The target was an ester cyclase from Bacillales.

Target sequence: MSAEKQHIAEQWFMEYFTKGNTDVLDSLTAPDFVYHGRNGKSDRDKMKEFMNWFRSVFHGDEWILEDVIEQGDRLVVRYTGRMTYKGGWFDIPPENQQVRETGIIIFRFEEGKVKEVWCENSDAAILYELGALKPNTHEAF

Starting minibinder sequence: MRSYLLDLSDPAVYEKVLESAIRFGFKDLFILLLPGDEQNLKMLLKMLKDGKKNSKGDPEESKRYETYIRKAERAIKRVKERKKRS

Every structure and binding effect described here was computed, not measured.

## Mutant 1: Phe24Val

Against the starting design, the Phe24Val mutant lost on predicted affinity. Phe24, on binder helix 1, had rested against the target's Phe50 and Trp53, whereas the mutant could not be placed reliably on the target. Valine was probably too short to cover those aromatic rings. The starting design remained the current lead.

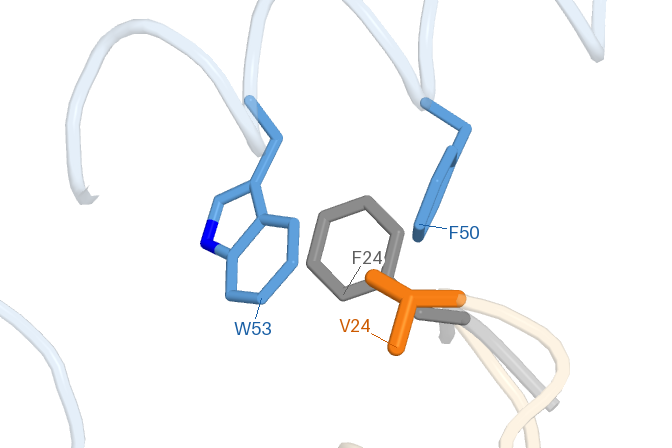
Phe24Val beside target Phe50 and Trp53, with the old side chain in gray, the new in orange and target residues in blue. Only one of the repeated predictions is pictured each time, with dashes for its possible hydrogen bonds; the text counts only contacts that most of the models share.

## Mutant 2: Lys71Gln

Lys71Gln was predicted to leave binding essentially unchanged. Neither side chain kept a steady hold on the target from this spot on helix 4, so the charge seemed dispensable. The mutation was not kept.

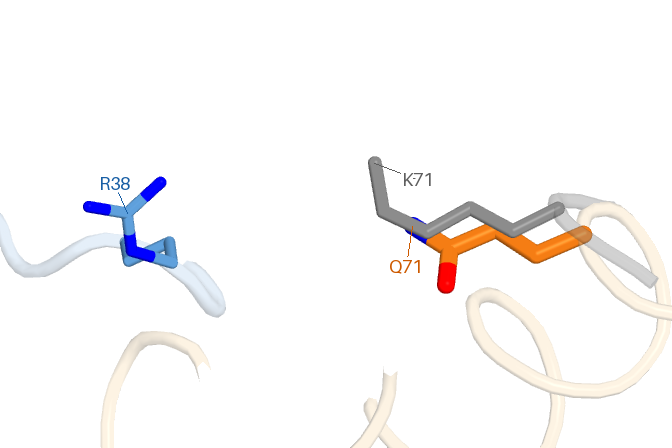
Lys71Gln with target Arg38.

## Mutant 3: Phe26Tyr, Lys27Tyr, Tyr68Met

The complex bearing Phe26Tyr, Lys27Tyr and Tyr68Met was likely looser than with the current lead. Binder loop residue Phe26 had nestled among target Phe50, Trp53, Trp89 and Asp123. The binder's Lys27 had formed a salt bridge with target Glu120, and its Tyr68 a hydrogen bond with target Asn39. Removing that charge and hydroxyl may have hurt, but no dependable binding geometry emerged, and the effects could not be separated.

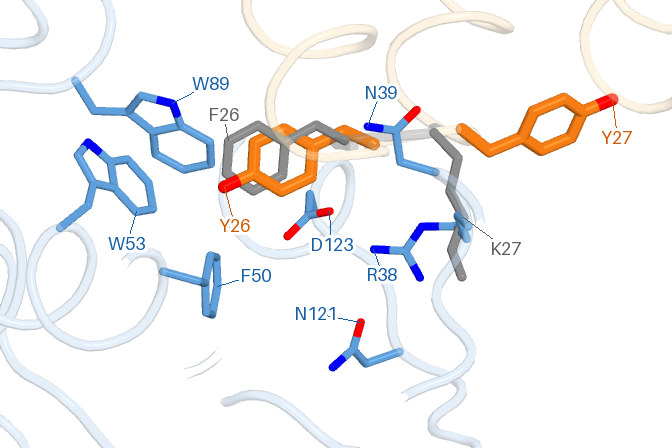
Phe26Tyr and Lys27Tyr near target Arg38, Phe50, Trp53, Trp89 and Asp123.

## Mutant 4: Tyr4His

Next came Tyr4His, which did not appreciably change predicted binding. In the binder's N-terminal loop, tyrosine had leaned on target Ile92 and Pro93, while the smaller histidine reached only Pro93. The lost contact apparently mattered little, and the current lead stood.

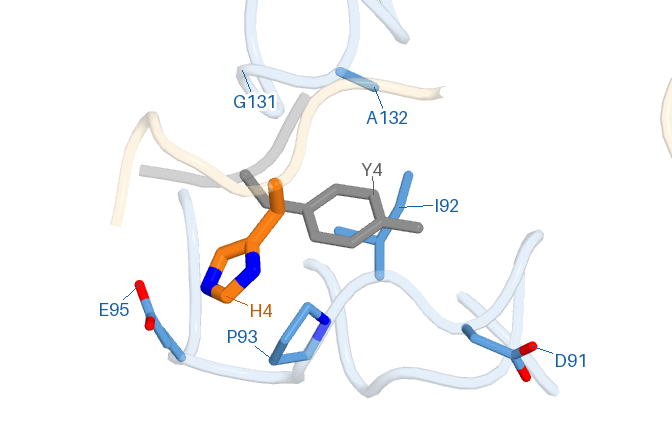
Tyr4His beside target Ile92 and Pro93.

## Mutant 5: Arg2Thr

With Arg2Thr, the modelled binder held the target about as firmly. This loop position made no lasting contact before or after. A hydrogen bond from the backbone of binder Lys27 to target Asp123 disappeared at no evident cost. The mutation was set aside.

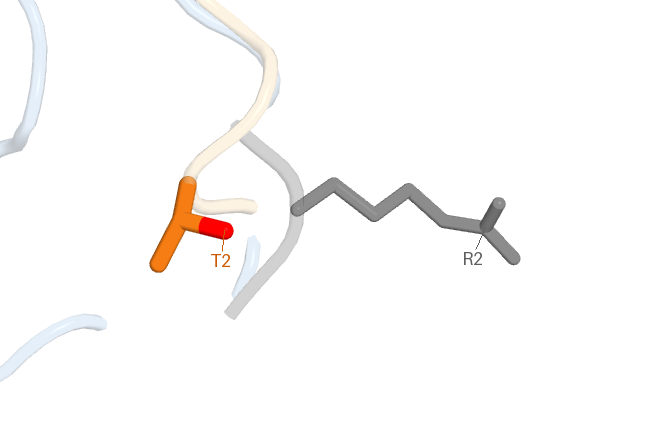
Arg2Thr, with the old binder laid onto the new pose and no target residue near enough to draw.

## Mutant 6: Val17Tyr

According to the prediction, Val17Tyr made the binder worse at holding the target. Valine on helix 1 had sat against target Phe90, and the mutant found no convincing placement. A snug hydrophobic contact may have left no room for a large ring with a polar tip.

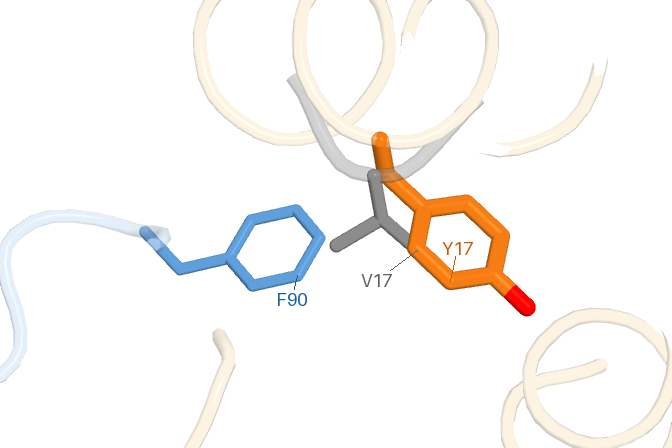
Val17Tyr beside target Phe90.

## Mutant 7: Arg2His, Leu32Phe, Asp58Thr

The mutant combining Arg2His, Leu32Phe and Asp58Thr fell behind the current lead on predicted affinity. Binder Arg2 had no steady partner, but Leu32 on helix 2 had touched target Leu133, and the binder's loop residue Asp58 had paired with target Lys46. The new arrangement was uncertain, leaving added bulk and the lost salt bridge both plausible causes.

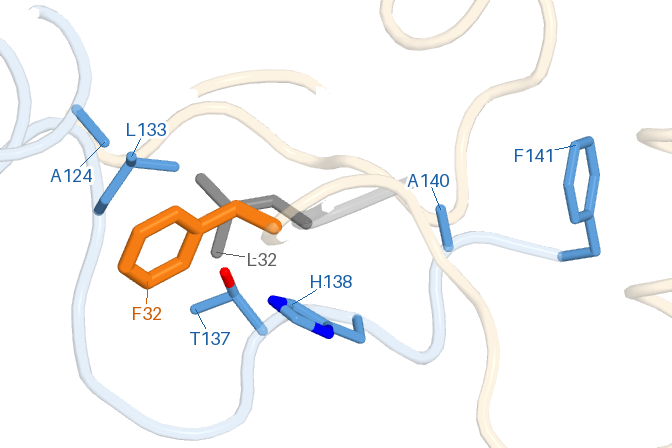
Leu32Phe near target Ala124, Leu133 and Phe141.

## Mutant 8: Leu33Tyr

In the computational screen, Leu33Tyr was predicted to weaken binding. The contacts did not explain this, since the helix 2 leucine had no steady target partner and the mutant gave no trustworthy complex. Tyrosine may have disturbed the binder's own packing.

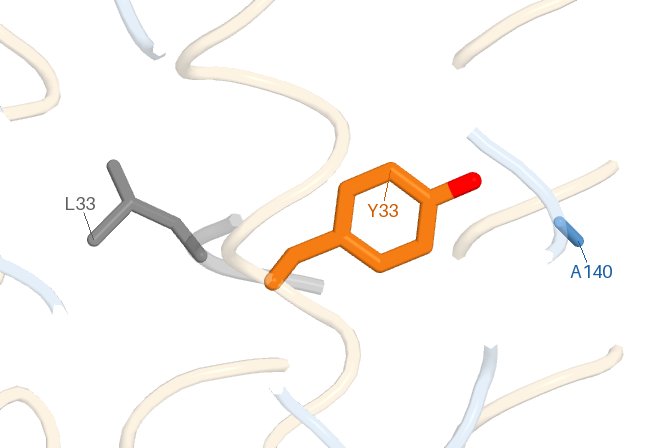
Leu33Tyr with target Ala140.

## Mutant 9: Leu8Val

The complex bearing Leu8Val was predicted to be about as tight as the current lead's. This loop leucine had only grazed target Ala140, and valine made no regular contact. Binder Leu6 also stopped packing against target Ala132, and binder Lys27 lost its backbone bond to target Asp123, apparently harmlessly. The mutation was not adopted.

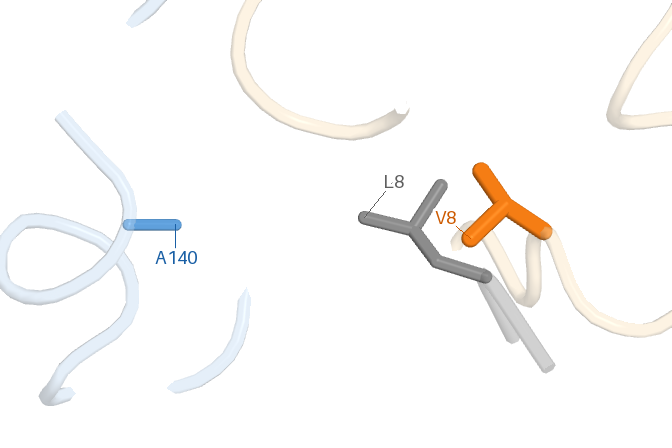
Leu8Val with target Ala140.

## Mutant 10: Asp28Ser, Leu32Val, Glu60Pro

Asp28Ser, Leu32Val and Glu60Pro came together, and they hurt predicted binding. Asp28 on binder helix 2 had hydrogen-bonded to target Ser122 and Asp123, and Glu60 on binder helix 4 to target Ser42. The mutant could not be positioned with confidence. Serine may have fallen short of its partners, valine may have missed target Leu133, or proline, lacking a backbone NH, may have distorted its helix.

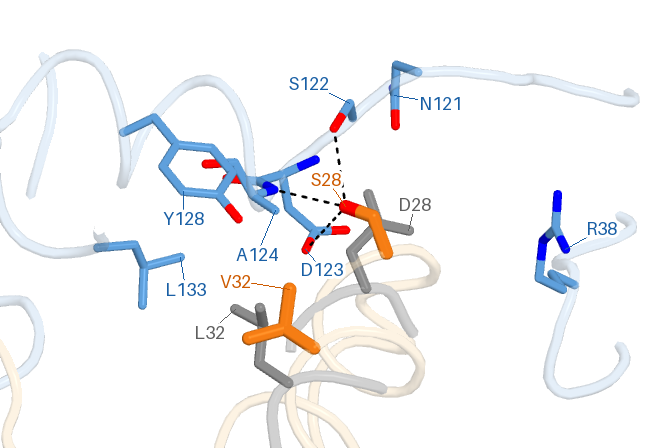
Asp28Ser and Leu32Val near target Ser122, Asp123, Ala124 and Leu133.

## Mutant 11: Tyr4Phe, Phe26Trp, Ile31Val

With Tyr4Phe, Phe26Trp and Ile31Val, the binder was expected to hold the target about as firmly. Binder Phe4 kept tyrosine's contacts, reached target Asp91 and made backbone hydrogen bonds with target Gly131 and Ala132. The tryptophan retained phenylalanine's partners, and the valine on helix 2 stayed peripheral. These conservative swaps seemed tolerated but were not carried forward.

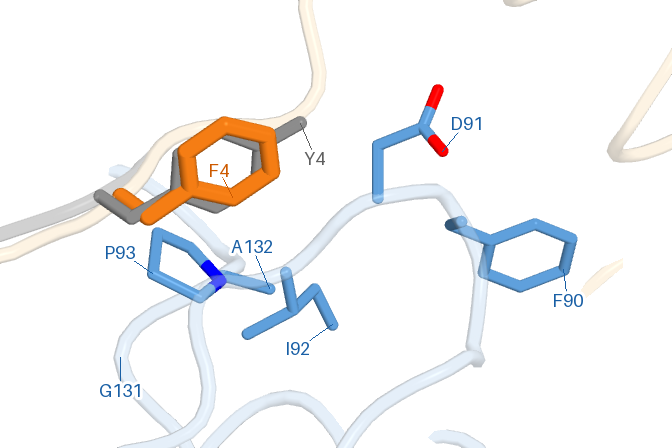
Tyr4Phe near target Asp91, Ile92, Pro93, Gly131 and Ala132.

## Mutant 12: Leu6Tyr

By the prediction, Leu6Tyr left the binder less able to hold the target. The loop leucine had fitted against target Phe90 and Ala132, with a main-chain hydrogen bond to the latter. No reliable complex emerged with tyrosine, whose bulk perhaps pushed the backbones apart.

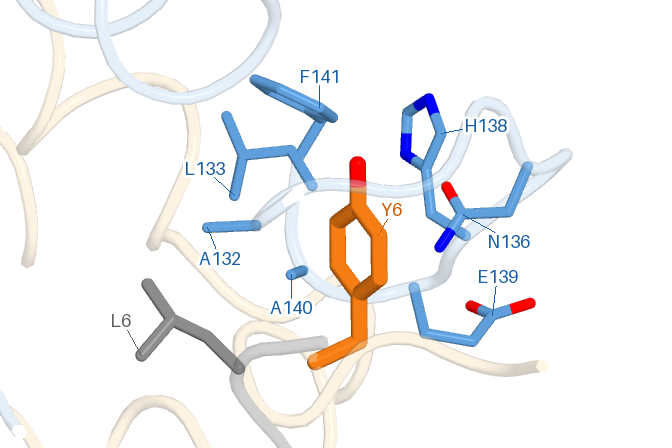
Leu6Tyr, laid onto the earlier design's pose, near target Ala132, Leu133 and His138.

## Mutant 13: Tyr4Thr

The Tyr4Thr mutant roughly tied with the current lead on predicted affinity and did not replace it. Threonine still touched target Ile92 and Pro93, suggesting that this loop position did not need a ring.

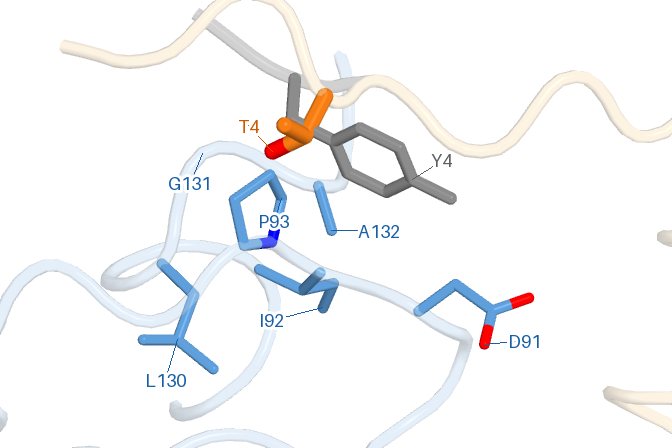
Tyr4Thr beside target Ile92 and Pro93.

## Mutant 14: Met1Leu, Lys27Arg, Pro35Ile

Met1Leu, Lys27Arg and Pro35Ile were together predicted to leave binding much the same. On helix 2, arginine preserved the positive charge, the salt bridge to target Glu120 and the contact with target Arg38, though not the backbone bond to Asp123. Binder loop positions 1 and 35 had little or no target contact either way. The starting design was still the current lead.

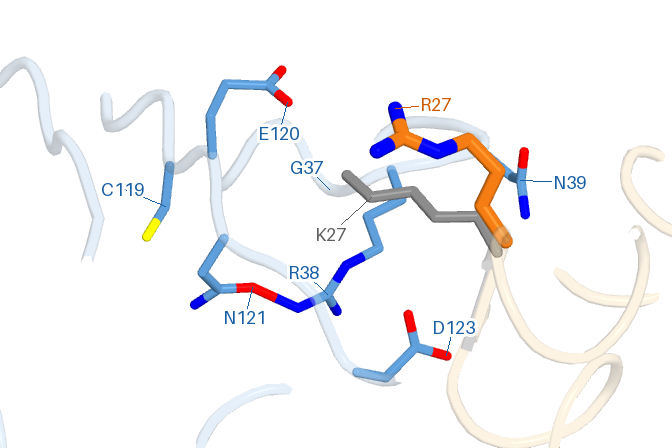
Lys27Arg near target Arg38, Glu120 and Asp123.

## Mutant 15: Arg64Asn

The complex bearing Arg64Asn was predicted to be tighter than the current lead's. Arginine on helix 4 had simply lain against target Asn39, whereas asparagine also hydrogen-bonded to it. Binder Lys63 gained a bond to the backbone of target Lys41, binder Thr67 reached target Asn39, and binder Glu60 no longer sat near the like charge of target Asp43. The shorter, neutral amide probably let the helix settle better against this polar loop. This mutant became the current lead.

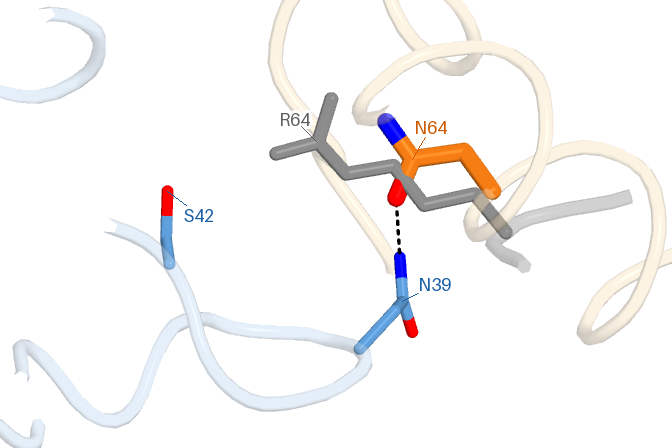
Arg64Asn beside target Asn39 and Ser42.

## Mutant 16: Ser20Phe

Then came Ser20Phe, which made no clear difference to predicted binding. Serine on helix 1 had hydrogen-bonded to target Trp89 and touched Phe90; phenylalanine packed against both and Trp53 as well. However, binder Phe26 lost touch with those same tryptophans, so one ring may merely have displaced another. The current lead was retained.

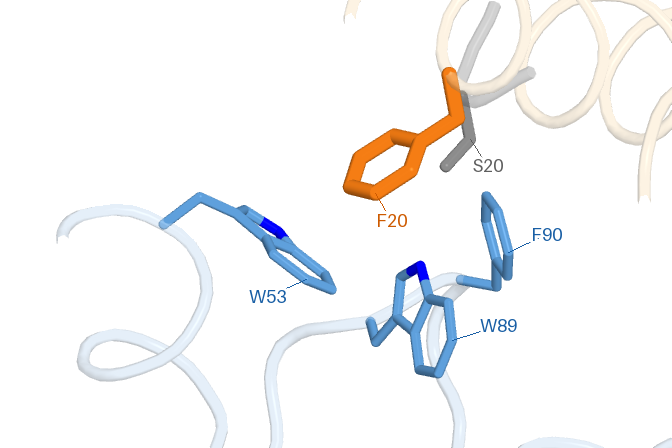
Ser20Phe beside target Trp53, Trp89 and Phe90.

## Mutant 17: Arg2Ser, Ser20Phe, Phe26Ala

With Arg2Ser, Ser20Phe and Phe26Ala, the modelled binder held the target far more firmly. Binder Phe20 again met target Trp53, Trp89 and Phe90, while the new alanine only brushed target Arg38 and Asp123. Binder position 2 gave up a hydrogen bond to the backbone of target Glu129. Elsewhere, binder Asp28 gained one to the backbone of target Asp123, and binder Tyr68 lost its bond to target Asn39.

Because Ser20Phe alone had been neutral, a reasonable inference was that removing the ring at position 26 relieved competition for the aromatic patch. Neither Phe26Ala nor Arg2Ser was tested alone, however, so the credit belonged to the combination, which became the current lead.

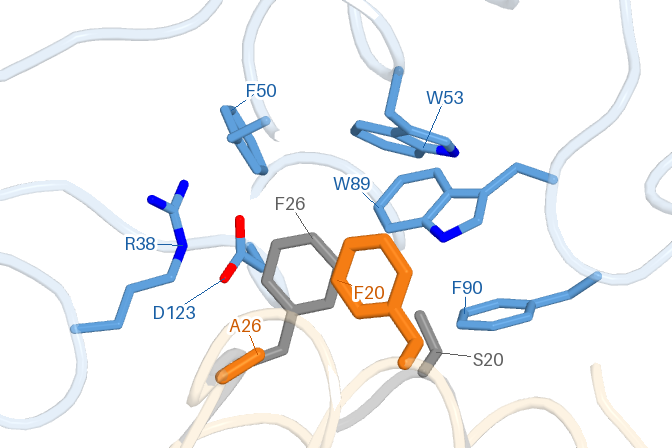
Phe26Ala and Ser20Phe near target Phe50, Trp53, Trp89 and Phe90.

## Mutant 18: Tyr4His, Lys16Glu, Arg23His

According to the prediction, Tyr4His, Lys16Glu and Arg23His made the binder worse at holding the target than the current lead. On helix 1, position 16 went from a salt bridge with target Asp91 to facing it with a like charge, and position 23 traded its salt bridge with target Glu49 for a hydrogen bond. Tyr4His again lost target Ile92 but had been neutral earlier, making the charge changes the likelier cause.

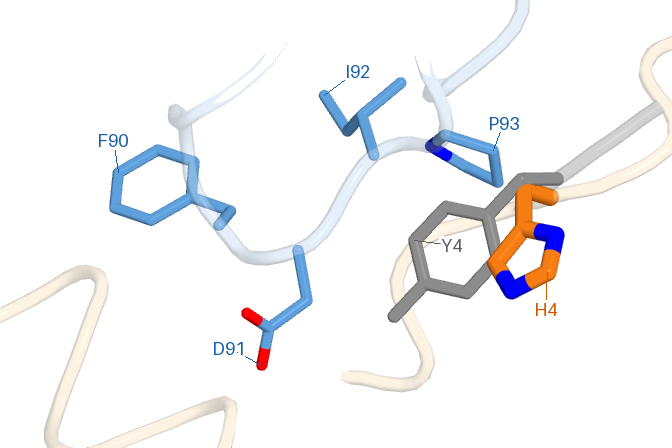
Tyr4His near target Phe90, Asp91, Ile92 and Pro93.

## Mutant 19: Tyr4Phe, Asp28Gln, Glu60Gln

Against the current lead, the mutant with Tyr4Phe, Asp28Gln and Glu60Gln lost on predicted affinity. Binder Gln28 still bonded to target Ser122 but lacked aspartate's hydrogen bonds to the backbone of Asp123 and Ala124. Binder Gln60 touched target Ser42 without bonding to it. Since position 4 had been tolerant and phenylalanine kept its contacts, the missing carboxylates, both good hydrogen-bond acceptors, were the stronger suspects.

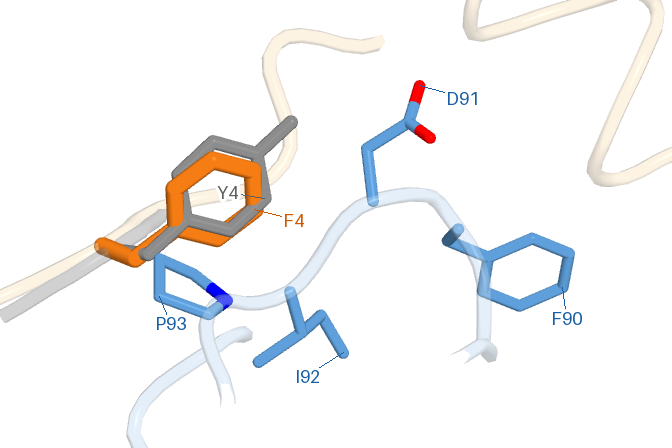
Tyr4Phe near target Phe90, Asp91, Ile92 and Pro93.

## The final design

Mutant 17 was the best overall. It carried Arg2Ser, Ser20Phe, Phe26Ala and Arg64Asn, had a confidently modelled interface, and was predicted to bind far better than the starting design.

Final sequence: MSSYLLDLSDPAVYEKVLEFAIRFGAKDLFILLLPGDEQNLKMLLKMLKDGKKNSKGDPEESKNYETYIRKAERAIKRVKERKKRS

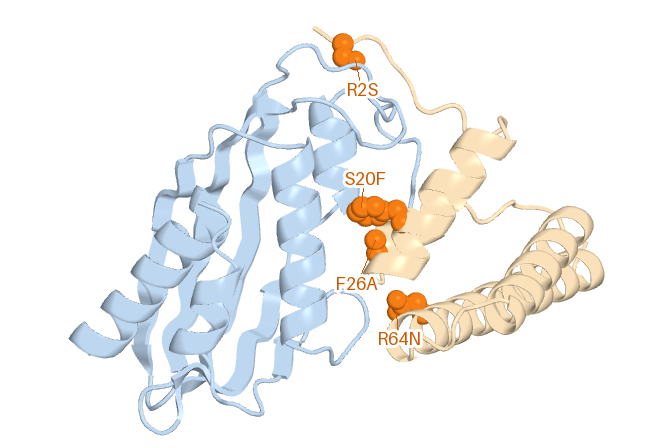
The final complex, with the target in pale blue, the binder in pale orange and side chains that differ from the start as orange spheres.

The predictions favored covering the target's aromatic patch (Phe50, Trp53, Trp89 and Phe90) with phenylalanines at binder positions 20 and 24, accompanied by a small residue at 26. Aliphatic side chains suited positions 6 and 17, and leucines at 5, 29 and 32 extended the hydrophobic surface to target Leu127 and Leu133. Binder positions 2, 4, 8 and 71 tolerated the substitutions tried alone.

Among polar contacts, the predictions favored a short amide at binder position 64, facing target Asn39. Less directly, combined mutants supported positive charges at 16 and 23 opposite target Asp91 and Glu49, aspartate at 28 for the target backbone, and acidic residues at 58 and 60 near target Lys46 and Ser42. They argued against shrinking position 24 to valine, putting tyrosine at 6, 17 or 33, and, more tentatively, keeping rings at both 20 and 26.